The target was a SleB domain-containing cell wall hydrolase from Devosia, or possibly one domain of that protein.

Target sequence: MPTSRRVEIADDERGCLAQAIYHEARGESAEGQLAVANVIVNRARSGKYPSSLCGVIYQNADKGRYRCQFTFACDGRGDAPAERRAWARSQALAEDVYARYAQGETLGAVPQSTLYYHTVNVRPNWAYTFNRVAQIGAHIFYSPN

The starting binder was a helical minibinder of 81 residues: QSEIERLYDDVAEFFGSLESDIAATLNGRTVYLSNLKKSDIEKLSVDDLKKISNVVMEKVGFEAGQEIIDRLINEKKKALQ

Predicted complex (target, then binder):
Amino acid sequence: MPTSRRVEIADDERGCLAQAIYHEARGESAEGQLAVANVIVNRARSGKYPSSLCGVIYQNADKGRYRCQFTFACDGRGDAPAERRAWARSQALAEDVYARYAQGETLGAVPQSTLYYHTVNVRPNWAYTFNRVAQIGAHIFYSPN
Amino acid sequence: QSEIERLYDDVAEFFGSLESDIAATLNGRTVYLSNLKKSDIEKLSVDDLKKISNVVMEKVGFEAGQEIIDRLINEKKKALQ
Repeated sequence: MPTSRRVEIADDERGCLAQAIYHEARGESAEGQLAVANVIVNRARSGKYPSSLCGVIYQNADKGRYRCQFTFACDGRGDAPAERRAWARSQALAEDVYARYAQGETLGAVPQSTLYYHTVNVRPNWAYTFNRVAQIGAHIFYSPN
Repeated sequence: QSEIERLYDDVAEFFGSLESDIAATLNGRTVYLSNLKKSDIEKLSVDDLKKISNVVMEKVGFEAGQEIIDRLINEKKKALQ
């Protein structure tokens, strides 16, 4: 049941983006939330990922519980945002980001080459092989070599 | 079932879900990740797992599978102390 319901919710690009902002960055500043959204947009534009925002956000969600690009997409937590004010902020930002994305505009929080991030409280082994481009709040952002 | 045994099971499940052409070069040989069984994964060194982590990041992506590989690396480092 959870997988099919999530796919139905994911038909709206703005809704998908709001879910990703909420689950990945709801505790971050506006700049930090924009930076996470910027990575998703960069992926959609890169030719290396699915070309839609929902496609990027839910990539591989049907291929196994460890295949999701974003943990919330596989673990069921993304179905019902509990923090109402944070959710409203995430929806508002998603509307703004989608409008800019649809117009072909840059978001400006991170460079267009920026495709990866992790939280400051982990030290993933892949980070040593990529170019660190920024730290914004609790996230460190990277571009491929 | 111990935490590290569950972690090996999780990593094996993740590798088994990967496309059959995803490979790493380990000690000069090509290793296809979807062919690795739990017993094979148990024999991998920390350095092997780091190489695999890089391949997974470049070929597959980003978050959930990377986290369990990183956790396994950290647990294997602890066992060497």

The site comprised a target loop bearing Lys63, Arg65, Tyr66, Arg67 and Gln69, and a largely aromatic patch around Tyr116, Pro124, Asn125, Trp126 and Phe130. All structures and changes in binding described here were computed, not measured. Each trial made substitutions in the parent, the best binder up to that point.

## Trial 1: Helix 1

Glu13Asp shortened a binder side chain that formed a salt bridge with target Arg65 and lay against Tyr66. Ser17Gly altered a residue that touched target Arg67 and shared a backbone hydrogen bond with it. In terms of predicted binding, the pair made the binder inferior to the parent. No reliable complex emerged. Aspartate may have reached Arg65 poorly, and glycine can loosen a helix.

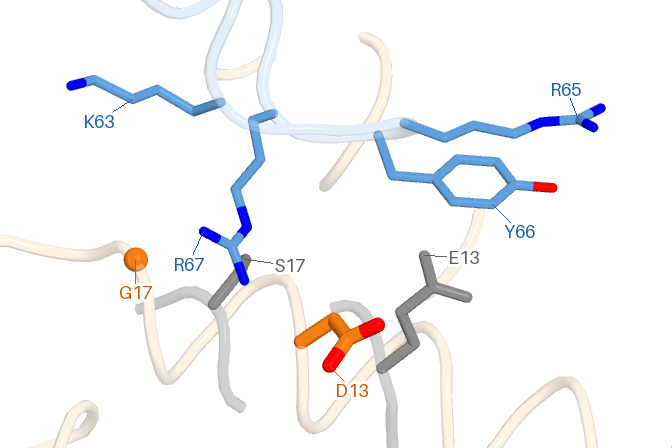
Glu13Asp and Ser17Gly near target Arg65, Tyr66 and Arg67, with old side chains gray, new ones orange and target residues blue. These views use one predicted model apiece and draw its polar contacts as dashes; the text counts only contacts that most of the models share.

## Trial 2: Positions 57 and 63

Met57Gln replaced a methionine nestled against target Tyr116, Trp126 and Phe130. Glu63Asp shortened a glutamate that touched target Gln69 and hydrogen-bonded to the Thr71 backbone, near the like-charged Glu24. Predicted affinity was lower than the parent's, and the binder's placement was uncertain. A polar amide probably suited the aromatic patch less well than methionine.

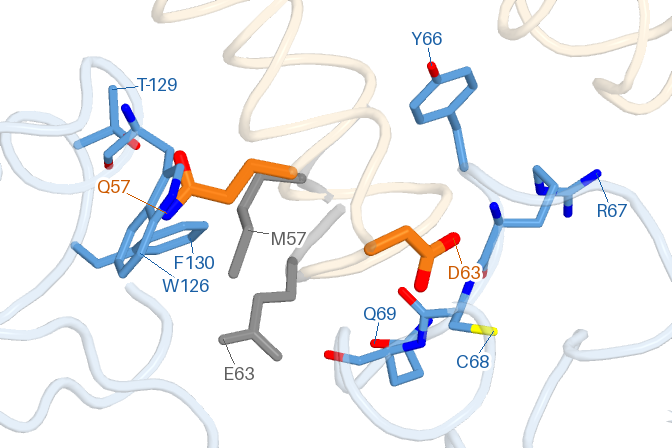
Met57Gln and Glu63Asp overlaid on the parent's pose, near target Gln69, Trp126 and Phe130.

## Trial 3: A loop and helix 4

Glu19Pro, Glu63Met, Gly65Ile and Gln66Trp came together. Binder Glu19 had formed salt bridges with target Lys63 and Arg67, while Glu63, Gly65 and Gln66 had met target Gln69, Tyr66 and Trp126, respectively. The variant was predicted to be the weaker binder and had no trustworthy pose. Lost charge pairing was one plausible cause, as was crowding where glycine had made a backbone hydrogen bond.

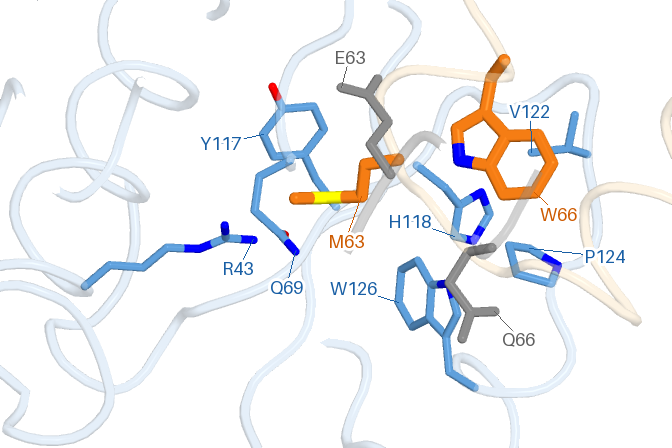
Glu63Met and Gln66Trp with target Gln69, Pro124 and Trp126.

## Trial 4: From helix 3 to helix 4

Asn54Tyr and Glu58Phe changed binder residues that only grazed the aromatic patch. Phe62Ile replaced a ring lying against target Arg43, Tyr116, Tyr117 and Trp126, and Ala64His enlarged a residue touching target Tyr66. The set was predicted to leave the binder far inferior to the parent. Without a dependable pose, crowding from the added rings remained only a guess.

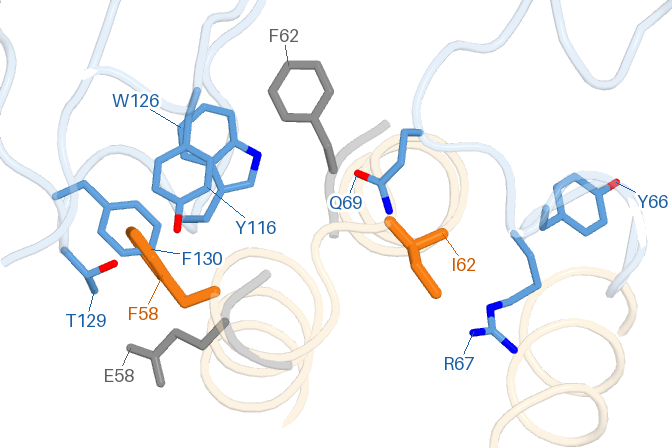
Glu58Phe and Phe62Ile overlaid on the parent's pose, near target Tyr116, Trp126 and Phe130.

## Trial 5: Positions 14 and 57

Phe14Met removed a binder ring resting on target Tyr66 and Arg67, while Met57Tyr replaced the methionine on the aromatic patch. Computed affinity fell below the parent's, and the complex was poorly defined. Methionine may have lacked the flat face those loop residues favored, or tyrosine's hydroxyl may have been awkward to bury.

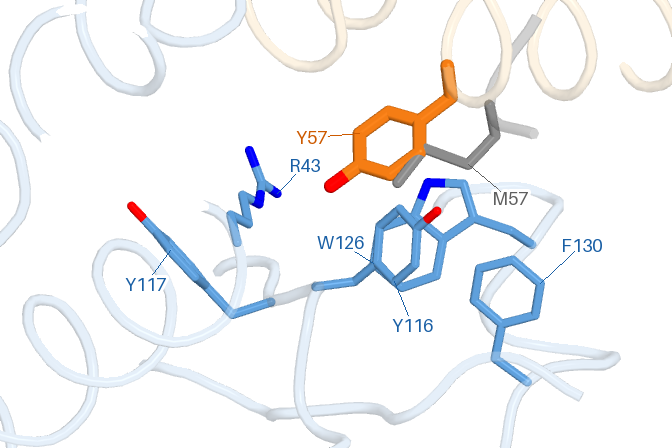
Met57Tyr among target Tyr116, Trp126 and Phe130.

## Trial 6: Across the binding face

This trial combined Phe14Arg, Leu18Ile, Lys50Val and Gly65Ala. Binder Phe14 and Leu18 had touched target Arg67, Lys50 had touched target Asn125, and Gly65 had shared a backbone hydrogen bond with target Tyr66. The variant was modelled as a much weaker binder, with no credible placement. Arginine at position 14 could have repelled target Arg67, although no substitution was isolated.

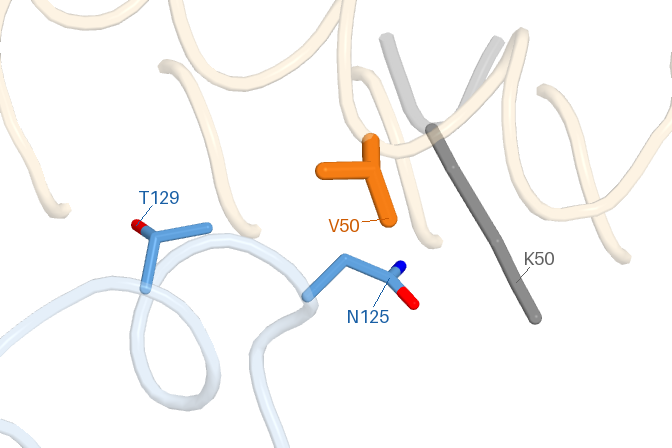
Lys50Val overlaid on the parent's pose, beside target Asn125 and Thr129.

## Trial 7: Positions 14 and 60

Phe14Met, again removing the ring beside target Tyr66 and Arg67, was paired with Val60Arg. Binder Val60 had leaned on target Arg67 and made a backbone hydrogen bond with Gln69. The pair was expected to make binding inferior to the parent's. The pose was unresolved, but extra positive charge beside Arg67 seemed a likely liability.

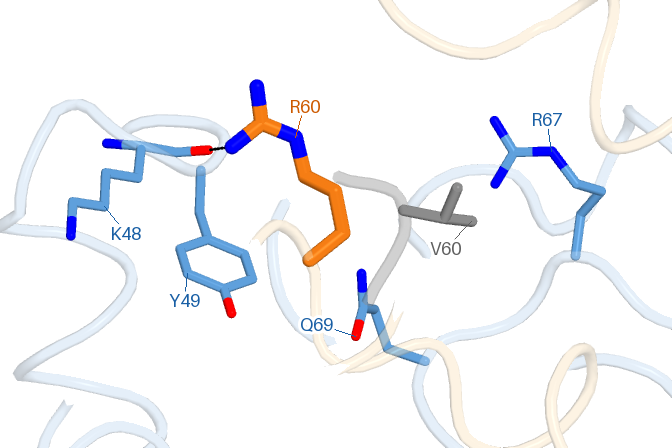
Val60Arg with target Lys48, Tyr49, Arg67 and Gln69.

## Trial 8: Positions 61 and 68

Gly61Gln added a side chain to a binder loop residue that brushed target Gln69. Ile68Met replaced a branched side chain touching target Tyr66. Predicted affinity was lower than the parent's, with no reliable pose. The loop may have needed glycine's backbone freedom, or methionine may have supported Tyr66 less firmly.

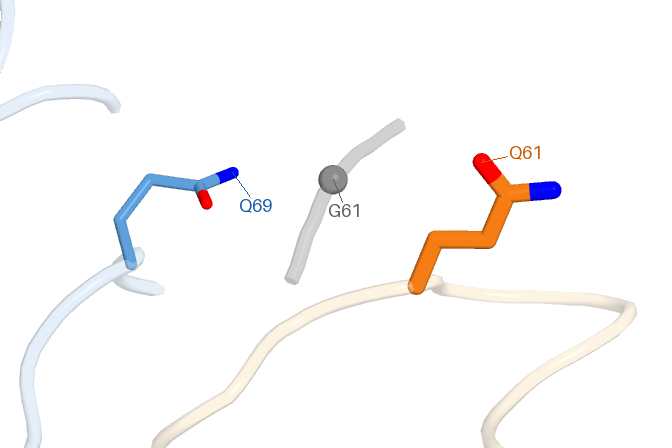
Gly61Gln beside target Gln69.

## Trial 9: Positions 10 and 66

Asp10Glu lengthened a binder residue that formed a salt bridge with target Arg65 and both touched and hydrogen-bonded to Tyr66. Gln66Trp replaced a glutamine resting on target Trp126. The variant was predicted to be the stronger binder and became the parent.

Glu10 kept the Tyr66 contacts but lost the salt bridge. Binder Trp66 covered target Pro124 as well as Trp126, and the broad indole plausibly suited those rings, though the credit could not be divided. Elsewhere, binder Asn54 gained a hydrogen bond to target Thr129 and Gly61 a backbone hydrogen bond with target Gln69, while Phe62 moved from target Tyr116 toward Arg67.

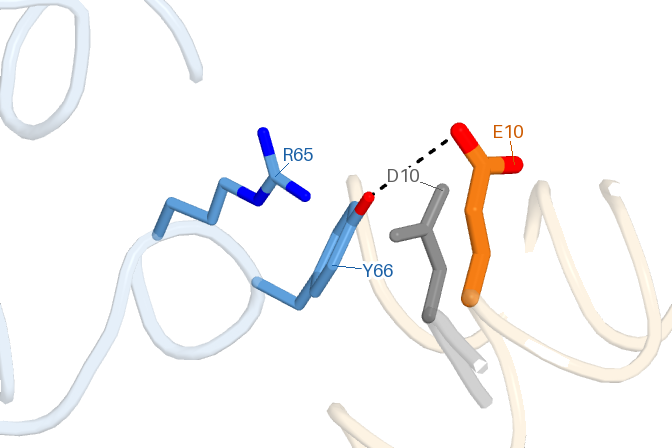
Asp10Glu beside target Arg65 and Tyr66.

## Trial 10: Positions 18 and 63

Leu18Glu and Glu63Ile replaced binder residues touching target Arg67 and Gln69, respectively. In predicted binding, they left the design far inferior to the new parent. No convincing complex formed, and the old contacts did not explain the loss, since an acid near Arg67 might have seemed favorable.

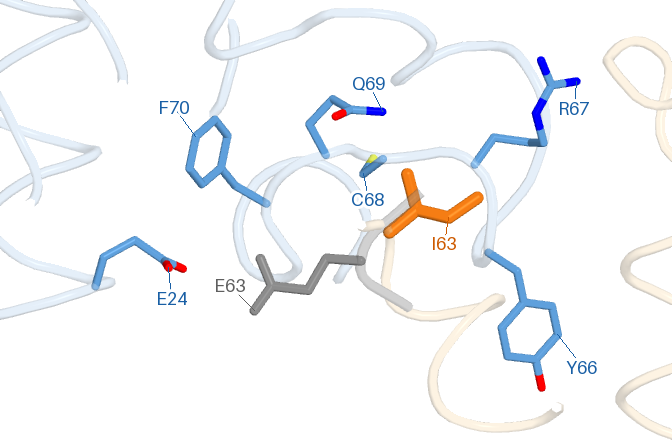
Glu63Ile overlaid on the parent's pose, near target Glu24, Cys68 and Gln69.

## Trial 11: Positions 17 and 62

Ser17Val changed the serine against target Arg67, and Phe62Tyr added a hydroxyl to a ring now touching target Asn60 and Arg67. Computed affinity was much lower than the parent's, and the pose was uncertain. Branched valine may have obstructed the backbone hydrogen bond with Arg67, or the larger ring may have fitted poorly.

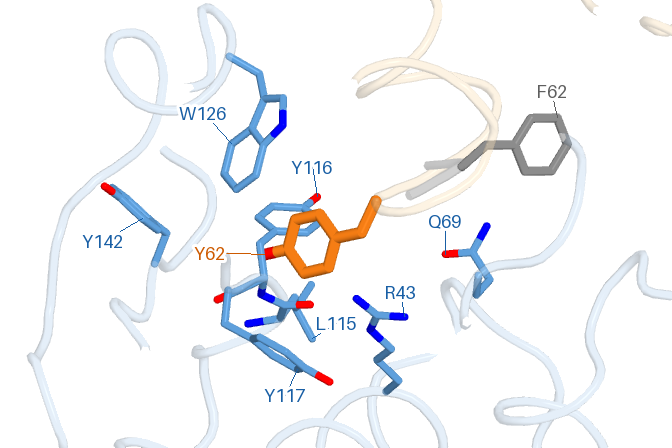
Phe62Tyr overlaid on the parent's pose, near target Arg43, Tyr116 and Trp126.

## Trial 12: Positions 62 and 70

Phe62Trp enlarged the ring beside target Asn60 and Arg67. Asp70Asn neutralized a binder residue that touched target Pro124 and hydrogen-bonded to the backbone and side chain of Asn125. The variant was predicted to bind more weakly and could not be placed reliably. An amide accepts hydrogen bonds less well than a carboxylate, which may have mattered alongside the added bulk.

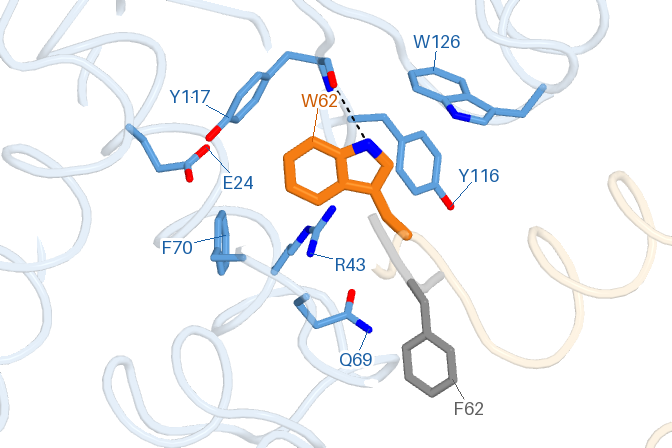
Phe62Trp with target Arg43, Gln69, Tyr116 and Trp126.

## Trial 13: Positions 14 and 63

Phe14Gln and Glu63Gln put amides where the binder had touched target Tyr66 and Arg67, and target Gln69, respectively. The pair was predicted to make binding far inferior to the parent's. With the complex unresolved, suspicion fell on the lost ring, as in earlier Phe14 variants.

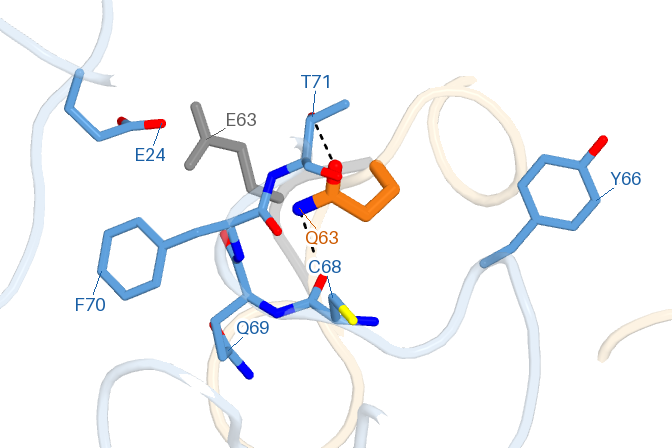
Glu63Gln near target Glu24, Gln69 and Thr71.

## Trial 14: Positions 19 and 57

Glu19Thr replaced the acid paired with target Lys63 and Arg67, and Met57Arg replaced the methionine on target Tyr116, Trp126 and Phe130. Predicted affinity dropped far below the parent's, without a dependable pose. Either losing the salt bridges or burying a charge could have been responsible.

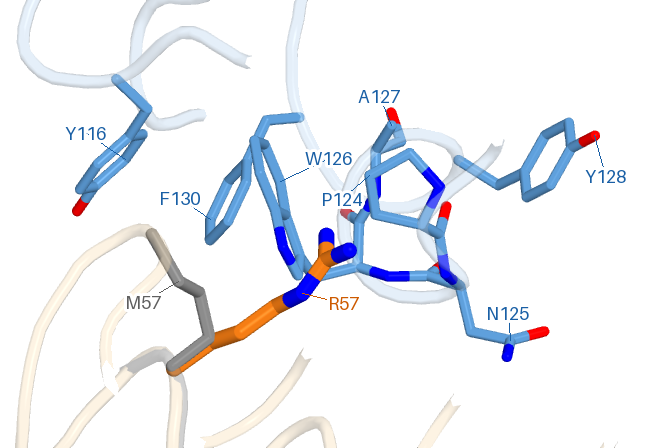
Met57Arg overlaid on the parent's pose, near target Tyr116, Trp126 and Phe130.

## Trial 15: Positions 57 and 62

Met57Phe changed the same methionine on the aromatic patch, while Phe62Ala removed the ring touching target Asn60 and Arg67. The variant was predicted to be neither stronger nor weaker, so the parent stayed.

Phe57 retained methionine's partners, and Ala62 still touched target Arg67. Binder Glu63 gained hydrogen bonds to target Thr71, while Asn54 lost its bond to target Thr129. Position 57 apparently accepted a nonpolar ring and position 62 could do without one, unless opposing effects had cancelled.

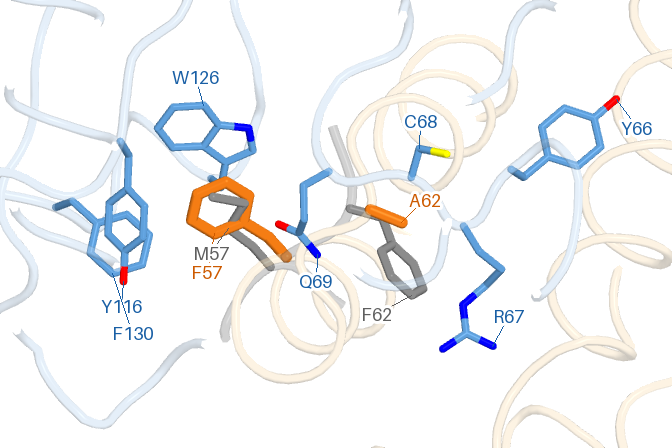
Met57Phe and Phe62Ala with target Arg67, Tyr116, Trp126 and Phe130.

## Trial 16: Phe14 and three glutamates

Phe14Gln, Glu19Met, Glu58Val and Glu63Ser came together. Binder Phe14 and Glu19 had both engaged target Arg67, Glu58 had skimmed target Phe130, and Glu63 had touched target Gln69. Predicted binding was far inferior to the parent's, and no trustworthy pose emerged. Removing both a ring and a countercharge from Arg67 was the likeliest explanation.

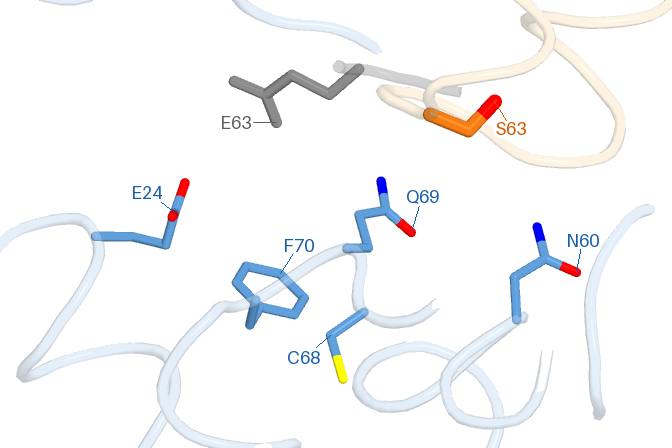
Glu63Ser near target Glu24, Cys68 and Gln69.

## Trial 17: Positions 18 and 64

Leu18Ile reshaped a binder side chain lying on target Arg67, and Ala64Asp put an acid where alanine had touched target Tyr66. Computed affinity was higher than the parent's, and both substitutions were carried forward.

Ile18 only grazed Arg67, while Asp64 stayed against Tyr66. Binder Glu58 now touched and hydrogen-bonded to target Tyr116, and Val60 gained a backbone hydrogen bond with target Asn60. However, binder Glu10 and Glu13 lost packing against Tyr66, and Glu13 lost its salt bridge with target Arg65. Extra negative charge may have suited the basic loop, but these mixed changes gave no clear explanation.

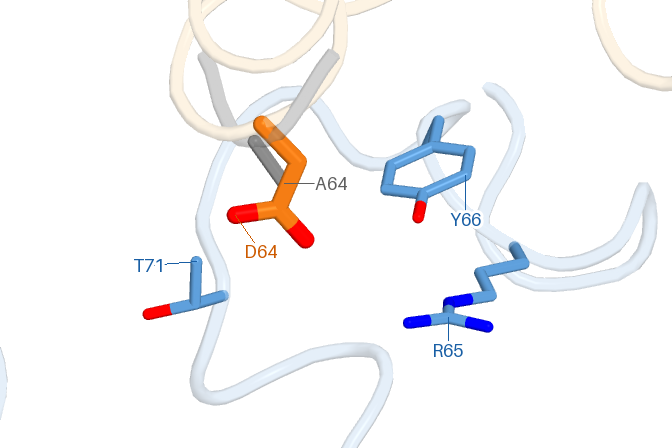
Ala64Asp beside target Arg65, Tyr66 and Thr71.

## Trial 18: Helix 4 and its preceding loop

This trial combined Phe62Gly, Glu63Val, Glu67Leu and Lys77Glu. In this parent, binder Phe62 lay against target Arg43, Gln69, Phe70, Tyr116 and Tyr117. Glu63 touched target Gln69 and Phe70 and hydrogen-bonded to Thr71, close to the like-charged Glu24. Binder Glu67 and Lys77 had no persistent target contacts. The variant was predicted to be a much stronger binder, and all its substitutions were kept.

Gly62 only brushed the target loop, while Val63 made a backbone-to-backbone hydrogen bond with target Cys68. Leu67 grazed target Val122, and Glu77 still had no steady partner. Binder Glu10 and Glu13 regained packing against target Tyr66, and Ser17 against Arg67. The Glu10 and Glu58 hydrogen bonds were lost, as was Asn54's contact with target Trp126.

Removing the ring may have let the backbones settle together. Relief of repulsion from target Glu24 could have helped, but was unlikely to suffice, since earlier variants with a neutral residue at position 63 had all fared worse.

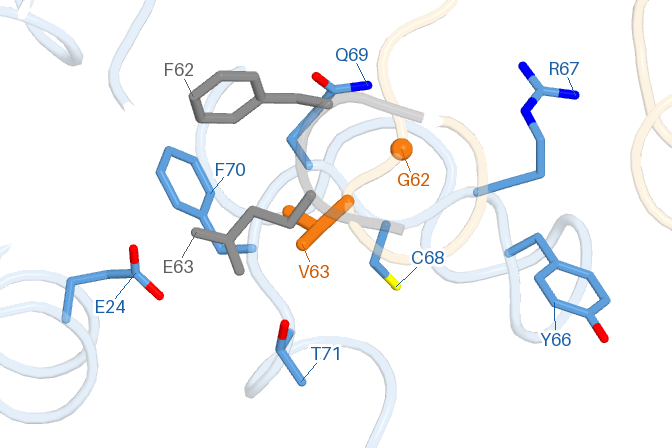
Phe62Gly and Glu63Val with target Glu24, Cys68 and Gln69.

## What the predictions favored

The trial 18 design was the best overall, with a confidently modelled interface and far better predicted binding than the start. It carried Asp10Glu, Leu18Ile, Phe62Gly, Glu63Val, Ala64Asp, Gln66Trp, Glu67Leu and Lys77Glu.

Final sequence: QSEIERLYDEVAEFFGSIESDIAATLNGRTVYLSNLKKSDIEKLSVDDLKKISNVVMEKVGGVDGWLIIDRLINEKEKALQ

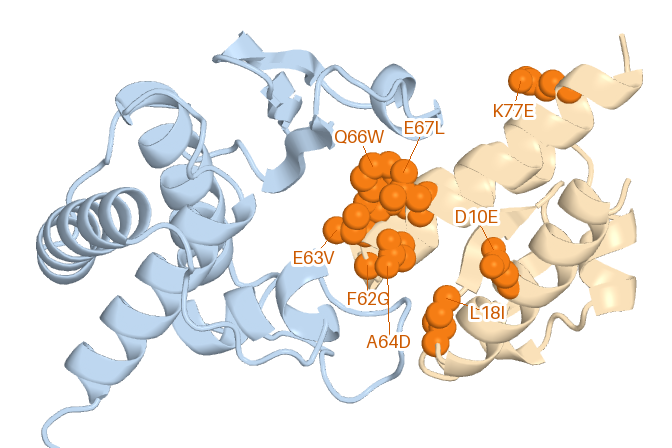
The final complex, with the target pale blue, the binder pale orange and side chains that differ from the start as orange spheres.

At the target's basic loop, the predictions favored nonpolar packing bordered by acids. Binder Phe14, Val60 and Ile68 supported target Tyr66 and Arg67, while Glu13 paired with target Arg65, and Glu19 with target Lys63 and Arg67. Binder Ser17, Val60, Val63 and Gly65 supplied backbone hydrogen bonds, with small residues favored at 17 and 65. Glycine at 62 with valine at 63 was favored as part of a combination.

At the aromatic patch, they favored methionine or possibly phenylalanine at binder position 57, tryptophan at 66 over target Pro124 and Trp126, and aspartate at 70 to hydrogen-bond with target Asn125.

The predictions argued against losing binder Phe14 or Glu19, adding positive charge near target Arg67, putting polar groups at binder position 57, and enlarging positions 62 or 65. Because substitutions always came in groups, each of these preferences remained an inference.